Biochemist: The target is a bacterial glyoxalase: MKIDHIAMYVNDLDAAKGFFTTYFGAQPGELYHNRKTGFRSYFLRFSDGARLELMQKPGTADAGKPPARTGYIHLALSVGSAEAVDALTARLRGDGYKVLSGPRTTGDGYYESCVLGIEGNQVEITV

The starting design is an antibody Fv: VH: QITLKESGPTLVKPTQTLTLTCTFSGFSLSESRIIASWIRQPPGKALEWLASIFSEDTKKYNPSLKSRLTVTKDTSKNQVVLTMTNMDPVDTATYYCARIQAREGYYWGQGTLVTVSS VL: DIQMTQSPSSLSTSVGDRVTITCRASQDDNPIPAWYQQKPGKAPKLLIYDTSNLRSGVASRFSGSGSGTDFTFTISSLQPEDVATYFCQQDYGGTWTFGQGTKLEIK

The predicted pose of the binder on its target:
Amino acid sequence: MKIDHIAMYVNDLDAAKGFFTTYFGAQPGELYHNRKTGFRSYFLRFSDGARLELMQKPGTADAGKPPARTGYIHLALSVGSAEAVDALTARLRGDGYKVLSGPRTTGDGYYESCVLGIEGNQVEITV
Amino acid sequence: QITLKESGPTLVKPTQTLTLTCTFSGFSLSESRIIASWIRQPPGKALEWLASIFSEDTKKYNPSLKSRLTVTKDTSKNQVVLTMTNMDPVDTATYYCARIQAREGYYWGQGTLVTVSS
Amino acid sequence: DIQMTQSPSSLSTSVGDRVTITCRASQDDNPIPAWYQQKPGKAPKLLIYDTSNLRSGVASRFSGSGSGTDFTFTISSLQPEDVATYFCQQDYGGTWTFGQGTKLEIK
């Protein structure tokens, strides 16, 4: 058994796709568009075959995203090295994204940073 | 049981190069997510971090000492090596190696006292 | 250059007393410090990581707290075996900075 994909609603589908393709090298598939409902989505592939589905639908509520809440909290992406963690974190910071923590070694031994990505969604960048 | 053992000279003359070796037992440096670090402590003074090496070979150095330090690893011998050039009497300290692993925090060697004098 | 400033530099108190040691980071780059205990002739021992998380096997009388640039290490009831020097430590992008230490003694 394996995770086939994880999905998230976003307010701006093209901007969200752009975020993951620009910073994480995601490879988008074709746009799906249900013209009857207005639903749109992309599946994004990363190197290991697990996918991220970005979805947009008219009338979706954008609730607050407090850091201490139940449910899915972040997406963690491995970038291969501590140097790559440093470089990507600095690039995201320089492009205006808030760095919540790190880069640093966590208590469980990962070298990582946590960044508020597109639409305030947390992304962990790890080795 | 995981242990770390520092080895190398205990007496070094000024201007000489110090080479210290940390040998790991009970664990392999070929495993992922290992950070090996060197820290020193002059007698009666604070701890000072010197260098770290990551399992994917990223190296980090104390900026004030960077020109004098080299850290390397030899996974076949399960060893991490620190080289420090141009030793001076102010470099007299106990030198520790340490290892970071998930959930267990940090493991430290017993340390080795290195005295720098004429 | 980021510094961790520890206070006090030394402290003498009685068994059973509450002990408080503080550590201040020179910059608010979201520091998340660790706390170490070092007994004479021994390597440092990690007590607390990530500001407040007690390492497995460490007595519950030890605790850590703080946010921003100000962090506190507490021994709720001092025991004779707690005589040691205590250090805070921060990891800044893979570089380590230690506080200067607090020598704790019993009256």

How does it sit?

Structural biologist: Every structure and binding effect here is computed, not measured. Numbering runs sequentially along each chain. Heavy-chain F54, E56 and T58 lie against target S81 to E83, while heavy-chain I35 and I100 meet target T105. Salt bridges join heavy-chain K60 to target D86 and light-chain D50 to target R104.

Biochemist: What do light-chain I32Y and G93Y do?

Structural biologist: They are predicted to boost binding greatly, and become the baseline. In CDR-L1, Y32 keeps isoleucine's contact with target R104 and also reaches S101. In CDR-L3, Y93 adds packing against target D86 and P103, keeping the backbone hydrogen bond to P103 but losing that to Y111. The rings plausibly cover more surface, though neither earns the credit alone.

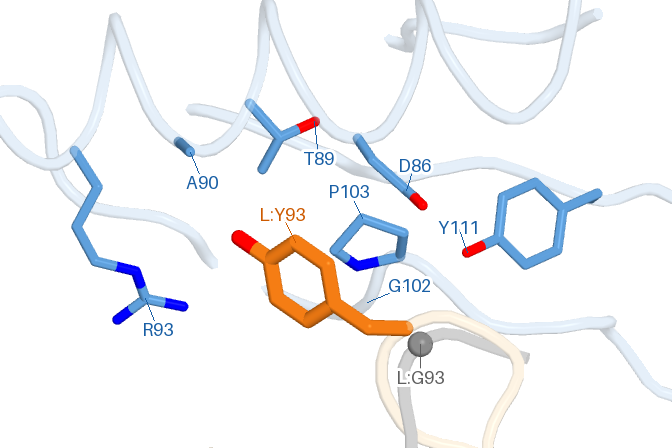
Light-chain G93Y, with the old residue gray and the new orange, near target D86, P103 and Y111 in blue. The close-ups each come from a single predicted structure, whose polar contacts are dashed; the text counts only contacts that most of the models share.

Biochemist: And heavy-chain I100E?

Structural biologist: Computed binding goes down sharply, so the baseline stays. This CDR-H3 isoleucine rests against target T105 and G109, and the variant cannot be placed reliably. Burying a charge in that snug spot is probably costly.

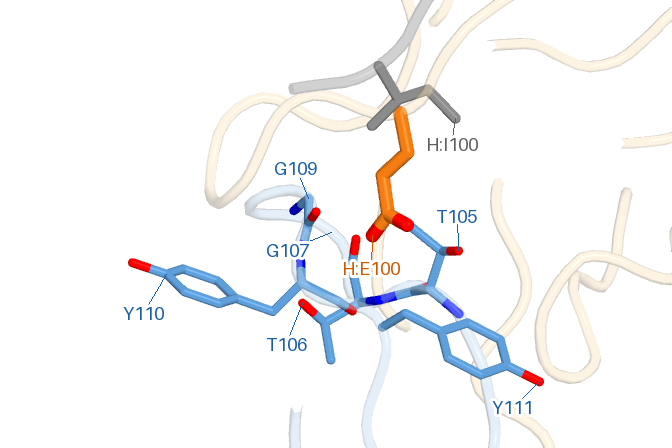
Heavy-chain I100E, laid onto the baseline pose, near target T105 and G109.

Biochemist: What about heavy-chain R33S with E56T?

Structural biologist: The calculation strongly disfavors the pair, and it is dropped. In CDR-H1, R33 touches target Y110 and hydrogen-bonds to T126. In CDR-H2, E56 meets target S81 and the A82 backbone. Shorter side chains may not reach these partners, but there is no dependable pose to check.

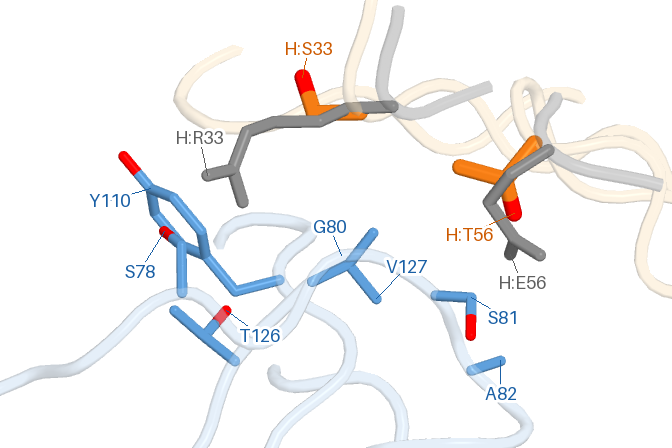
Heavy-chain R33S and E56T near target S81, A82, Y110 and T126.

Biochemist: How do heavy-chain K60N and light-chain D50T fare?

Structural biologist: They are predicted to destabilize the complex severely, so neither is kept. Both sit in their chain's second CDR, where the original charges pair with target D86 and R104, respectively. The variant's placement is uncertain, but neutral side chains cannot form those salt bridges, which likely matters.

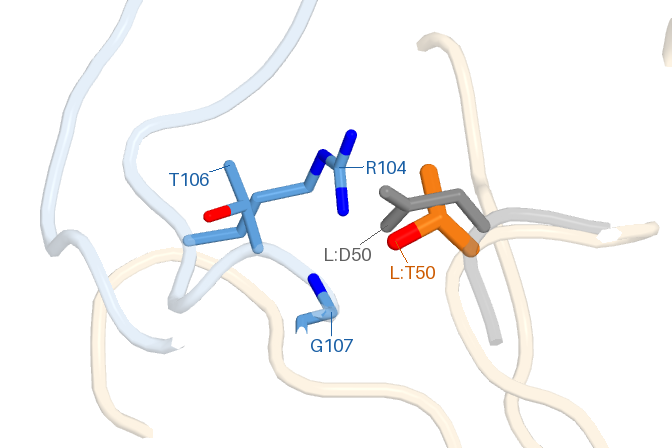
Light-chain D50T, laid onto the baseline pose, near target R104 and G107.

Biochemist: And heavy-chain I35L with T58N?

Structural biologist: The predicted effect is strongly negative, and the baseline holds. I35, in CDR-H1, leans on target T105. T58, in CDR-H2, fits against target A82 and E83 and hydrogen-bonds to the latter's backbone. Both mutations remove branching near the backbone, so shape may matter, though no trustworthy pose supports that inference.

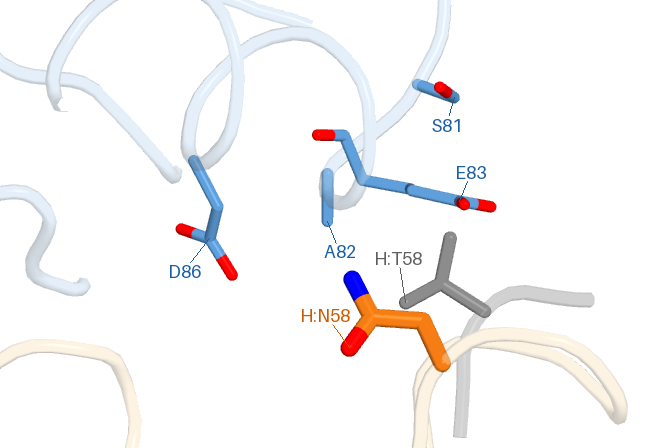
Heavy-chain T58N near target A82 and E83.

Biochemist: What happens with heavy-chain E56L and T58K?

Structural biologist: They are predicted to diminish binding greatly and are set aside. The new contacts are unresolved. Leucine cannot make a side-chain hydrogen bond to the target A82 backbone, and lysine may be too long for threonine's place, even with the acidic target E83 nearby.

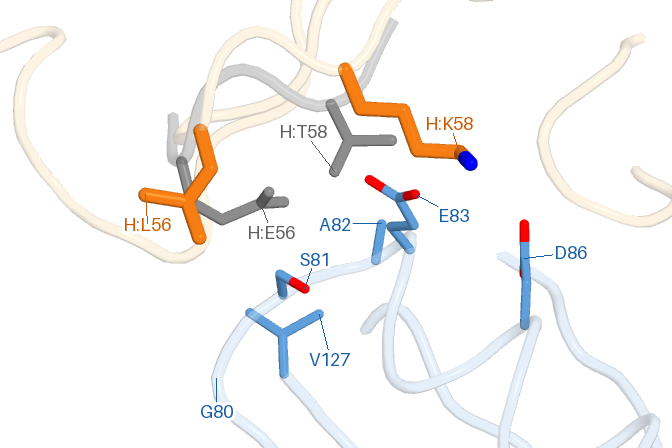
Heavy-chain E56L and T58K near target S81, A82 and E83.

Biochemist: How about light-chain D91W and Y93R?

Structural biologist: Computed binding goes far down, leaving the baseline unchanged. D91, in CDR-L3, lies against target R104 and hydrogen-bonds to the backbone and side chain of T105. Tryptophan may crowd that polar site, while arginine replaces the ring lying on target D86 and P103. Without a reliable pose, the cause stays open.

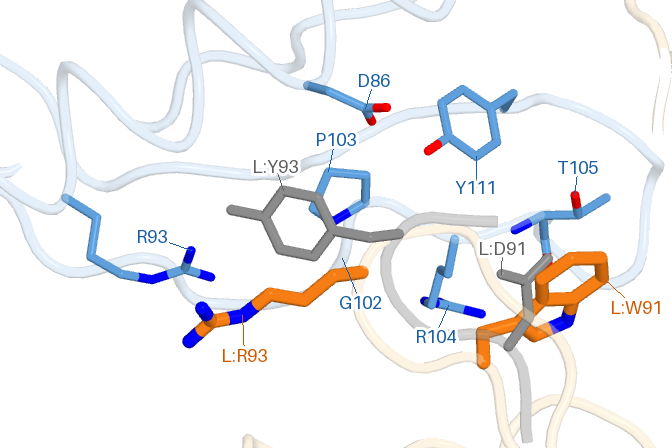
Light-chain D91W and Y93R near target D86, P103, R104 and T105.

Biochemist: And light-chain D50E alone?

Structural biologist: The predicted effect is about neutral, so D50 stays. Glutamate preserves the salt bridge to target R104 and the hydrogen bond to the G107 backbone. It adds packing against both and against target T106, without evident benefit. Charge seems more important here than length.

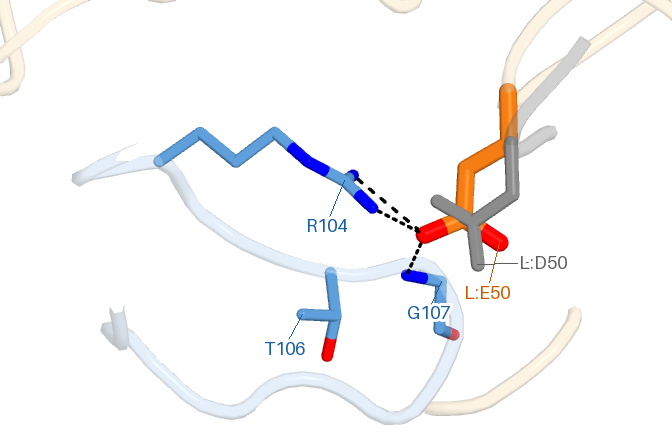
Light-chain D50E near target R104, T106 and G107.

Biochemist: What of heavy-chain T58F with light-chain Y32D?

Structural biologist: That variant is heavily disfavored by the calculation and is discarded. Its arrangement is uncertain. Phenylalanine may be too bulky beside target A82 and E83. Aspartate could attract target R104, but gives up the ring covering that residue and S101.

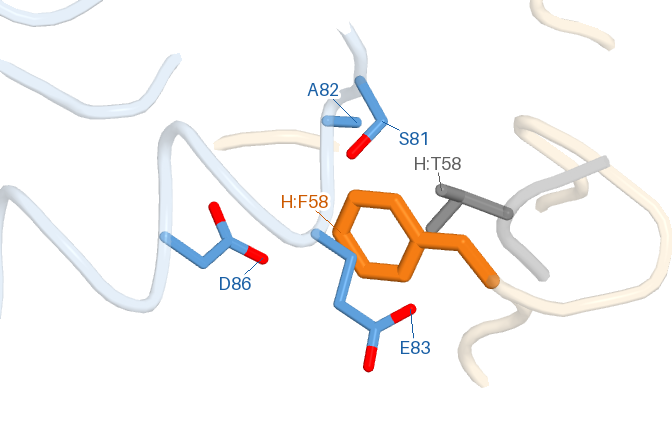
Heavy-chain T58F, laid onto the baseline pose, near target A82 and E83.

Biochemist: What does light-chain Y49T do?

Structural biologist: It is predicted to stabilize the complex and joins the baseline. This framework position touches target G107 with either side chain, while light-chain N30 gains a hydrogen bond to the target V99 backbone. A smaller residue may let the light chain settle better, although the local contact does not explain the gain.

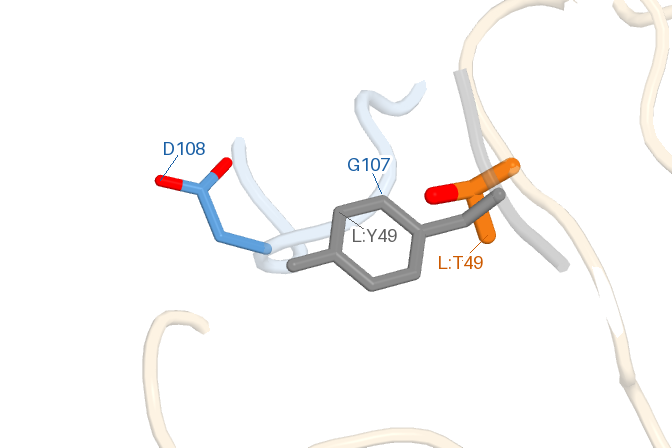
Light-chain Y49T near target G107 and D108.

Biochemist: And heavy-chain K60R with A102P?

Structural biologist: The predicted effect is negative, so neither carries forward. Arginine retains the salt bridge to target D86, and proline, in CDR-H3, still touches target Y110. However, heavy-chain R33 and T58 lose hydrogen bonds to target S78 and E83, while heavy-chain Y106 gains one to target T105. Either mutation might shift the loops.

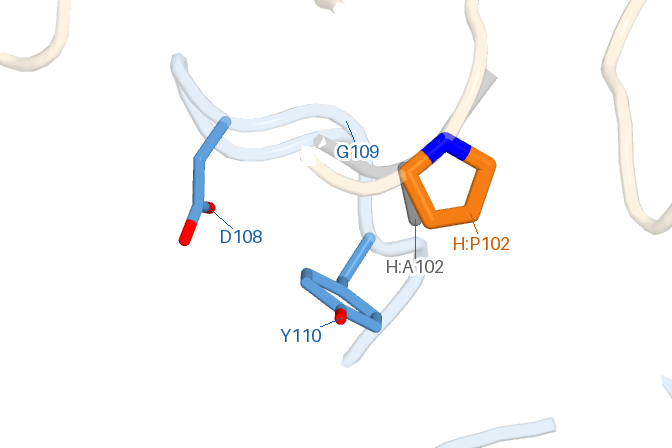
Heavy-chain A102P near target D108, G109 and Y110.

Biochemist: How do light-chain T49H and Y93F compare?

Structural biologist: They are predicted to diminish binding, and the baseline stands. Histidine still meets target G107, and phenylalanine keeps tyrosine's contacts with target D86 and P103. The contacts do not account for the decline.

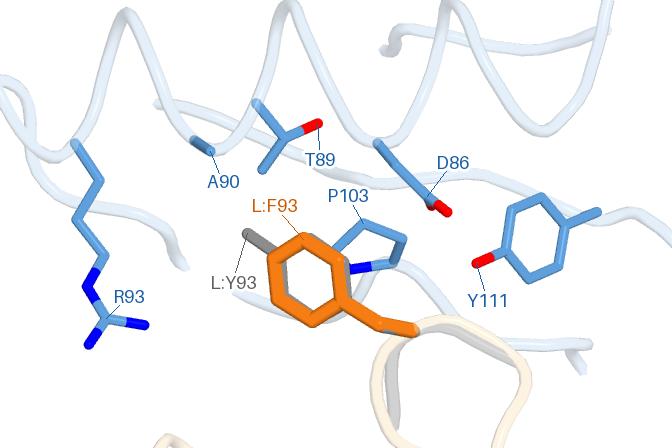
Light-chain Y93F near target D86, R93 and P103.

Biochemist: What about heavy-chain Q101K and R103G?

Structural biologist: Computed binding goes up, and both CDR-H3 mutations enter the baseline. Position 101 only grazes target D108 and G109, before and after. Glycine keeps the backbone hydrogen bond to target D108 but gives up arginine's contact with Y110. Heavy-chain R33 also leaves target Y110, while heavy-chain Y106 gains a hydrogen bond to the target T105 backbone. Flexibility may help the loop settle, or lysine may complement the acidic target D108.

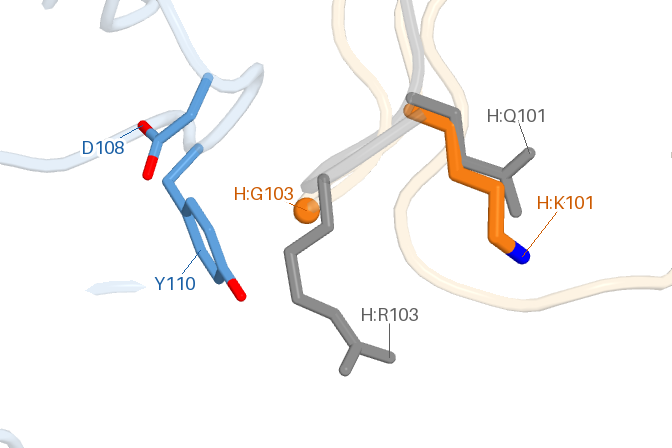
Heavy-chain Q101K and R103G near target D108 and Y110.

Biochemist: And light-chain D91N with Y93K?

Structural biologist: Computed binding is essentially unchanged, and so is the baseline. Asparagine stays against target R104 and bonded to the T105 backbone, trading the other hydrogen bond to T105 for packing. Lysine retains the contacts with target P103 but loses D86 and Y111. The ring therefore seems dispensable, at least in this pairing.

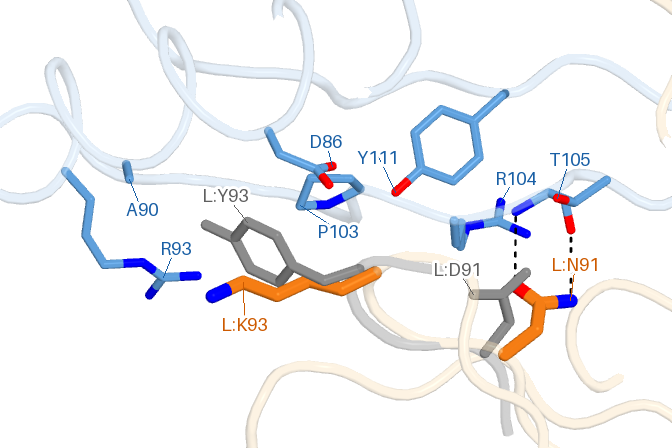
Light-chain D91N and Y93K near target D86, P103, T105 and Y111.

Biochemist: What happens with heavy-chain A102K and light-chain Y32T?

Structural biologist: They are predicted to destabilize the complex greatly and are not adopted. Lysine still touches target Y110 but loses alanine's backbone hydrogen bond to G109. Threonine hydrogen-bonds to target R104 instead of covering it and S101. Heavy-chain Y106 also loses its bond to target T105. Any of these losses could contribute.

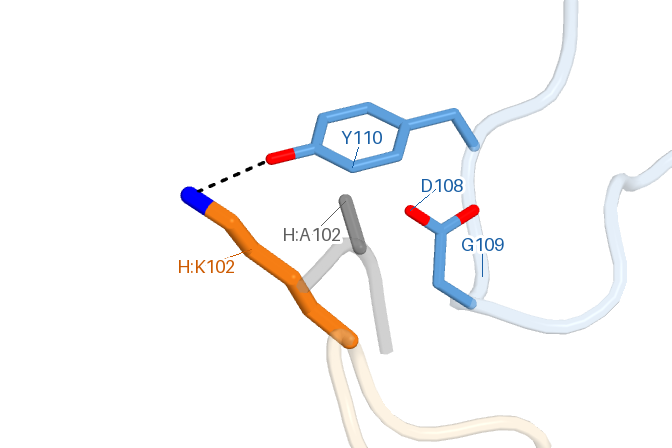
Heavy-chain A102K near target D108, G109 and Y110.

Biochemist: Which variant ranks highest overall?

Structural biologist: The one with light-chain I32Y, Y49T and G93Y plus heavy-chain Q101K and R103G, whose predicted binding is far better than the starting design's: VH: QITLKESGPTLVKPTQTLTLTCTFSGFSLSESRIIASWIRQPPGKALEWLASIFSEDTKKYNPSLKSRLTVTKDTSKNQVVLTMTNMDPVDTATYYCARIKAGEGYYWGQGTLVTVSS VL: DIQMTQSPSSLSTSVGDRVTITCRASQDDNPYPAWYQQKPGKAPKLLITDTSNLRSGVASRFSGSGSGTDFTFTISSLQPEDVATYFCQQDYYGTWTFGQGTKLEIK

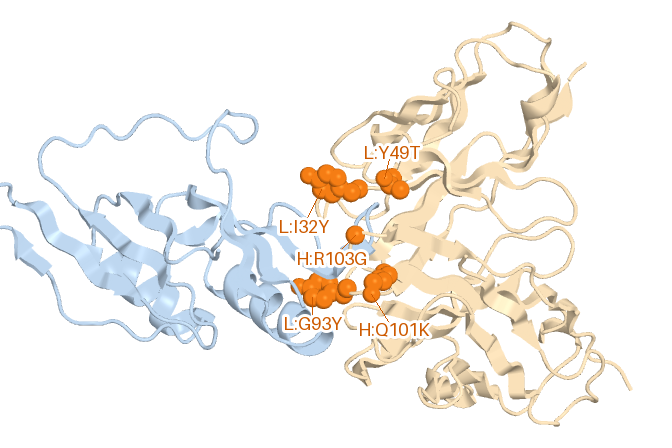
The final complex, with the target pale blue, the binder pale orange and side chains that differ from the start as orange spheres.

Biochemist: So what does this target want from a binder?

Structural biologist: The predictions favor complementary charges and a close fit along target P103 to Y111. That means an acid at light-chain 50 for target R104, lysine at heavy-chain 60 for target D86, and hydrophobic isoleucine rather than glutamate at heavy-chain 100. On the light chain, they favor tyrosine at 32, threonine at 49 and a compact hydrogen-bonding residue at 91. Tyrosine suits light-chain 93, though lysine is tolerated alongside N91.

On the heavy chain, they favor keeping branched I35 and T58 and long, polar R33 and E56, with small residues at 102 and 103, whose backbones bond to target G109 and D108. They argue against removing both salt bridges, adding bulk at heavy-chain 58 or 102 or light-chain 91, and shrinking light-chain 32. Most of these preferences come from paired mutations, so the evidence is most direct at heavy-chain 100 and light-chain 49 and 50.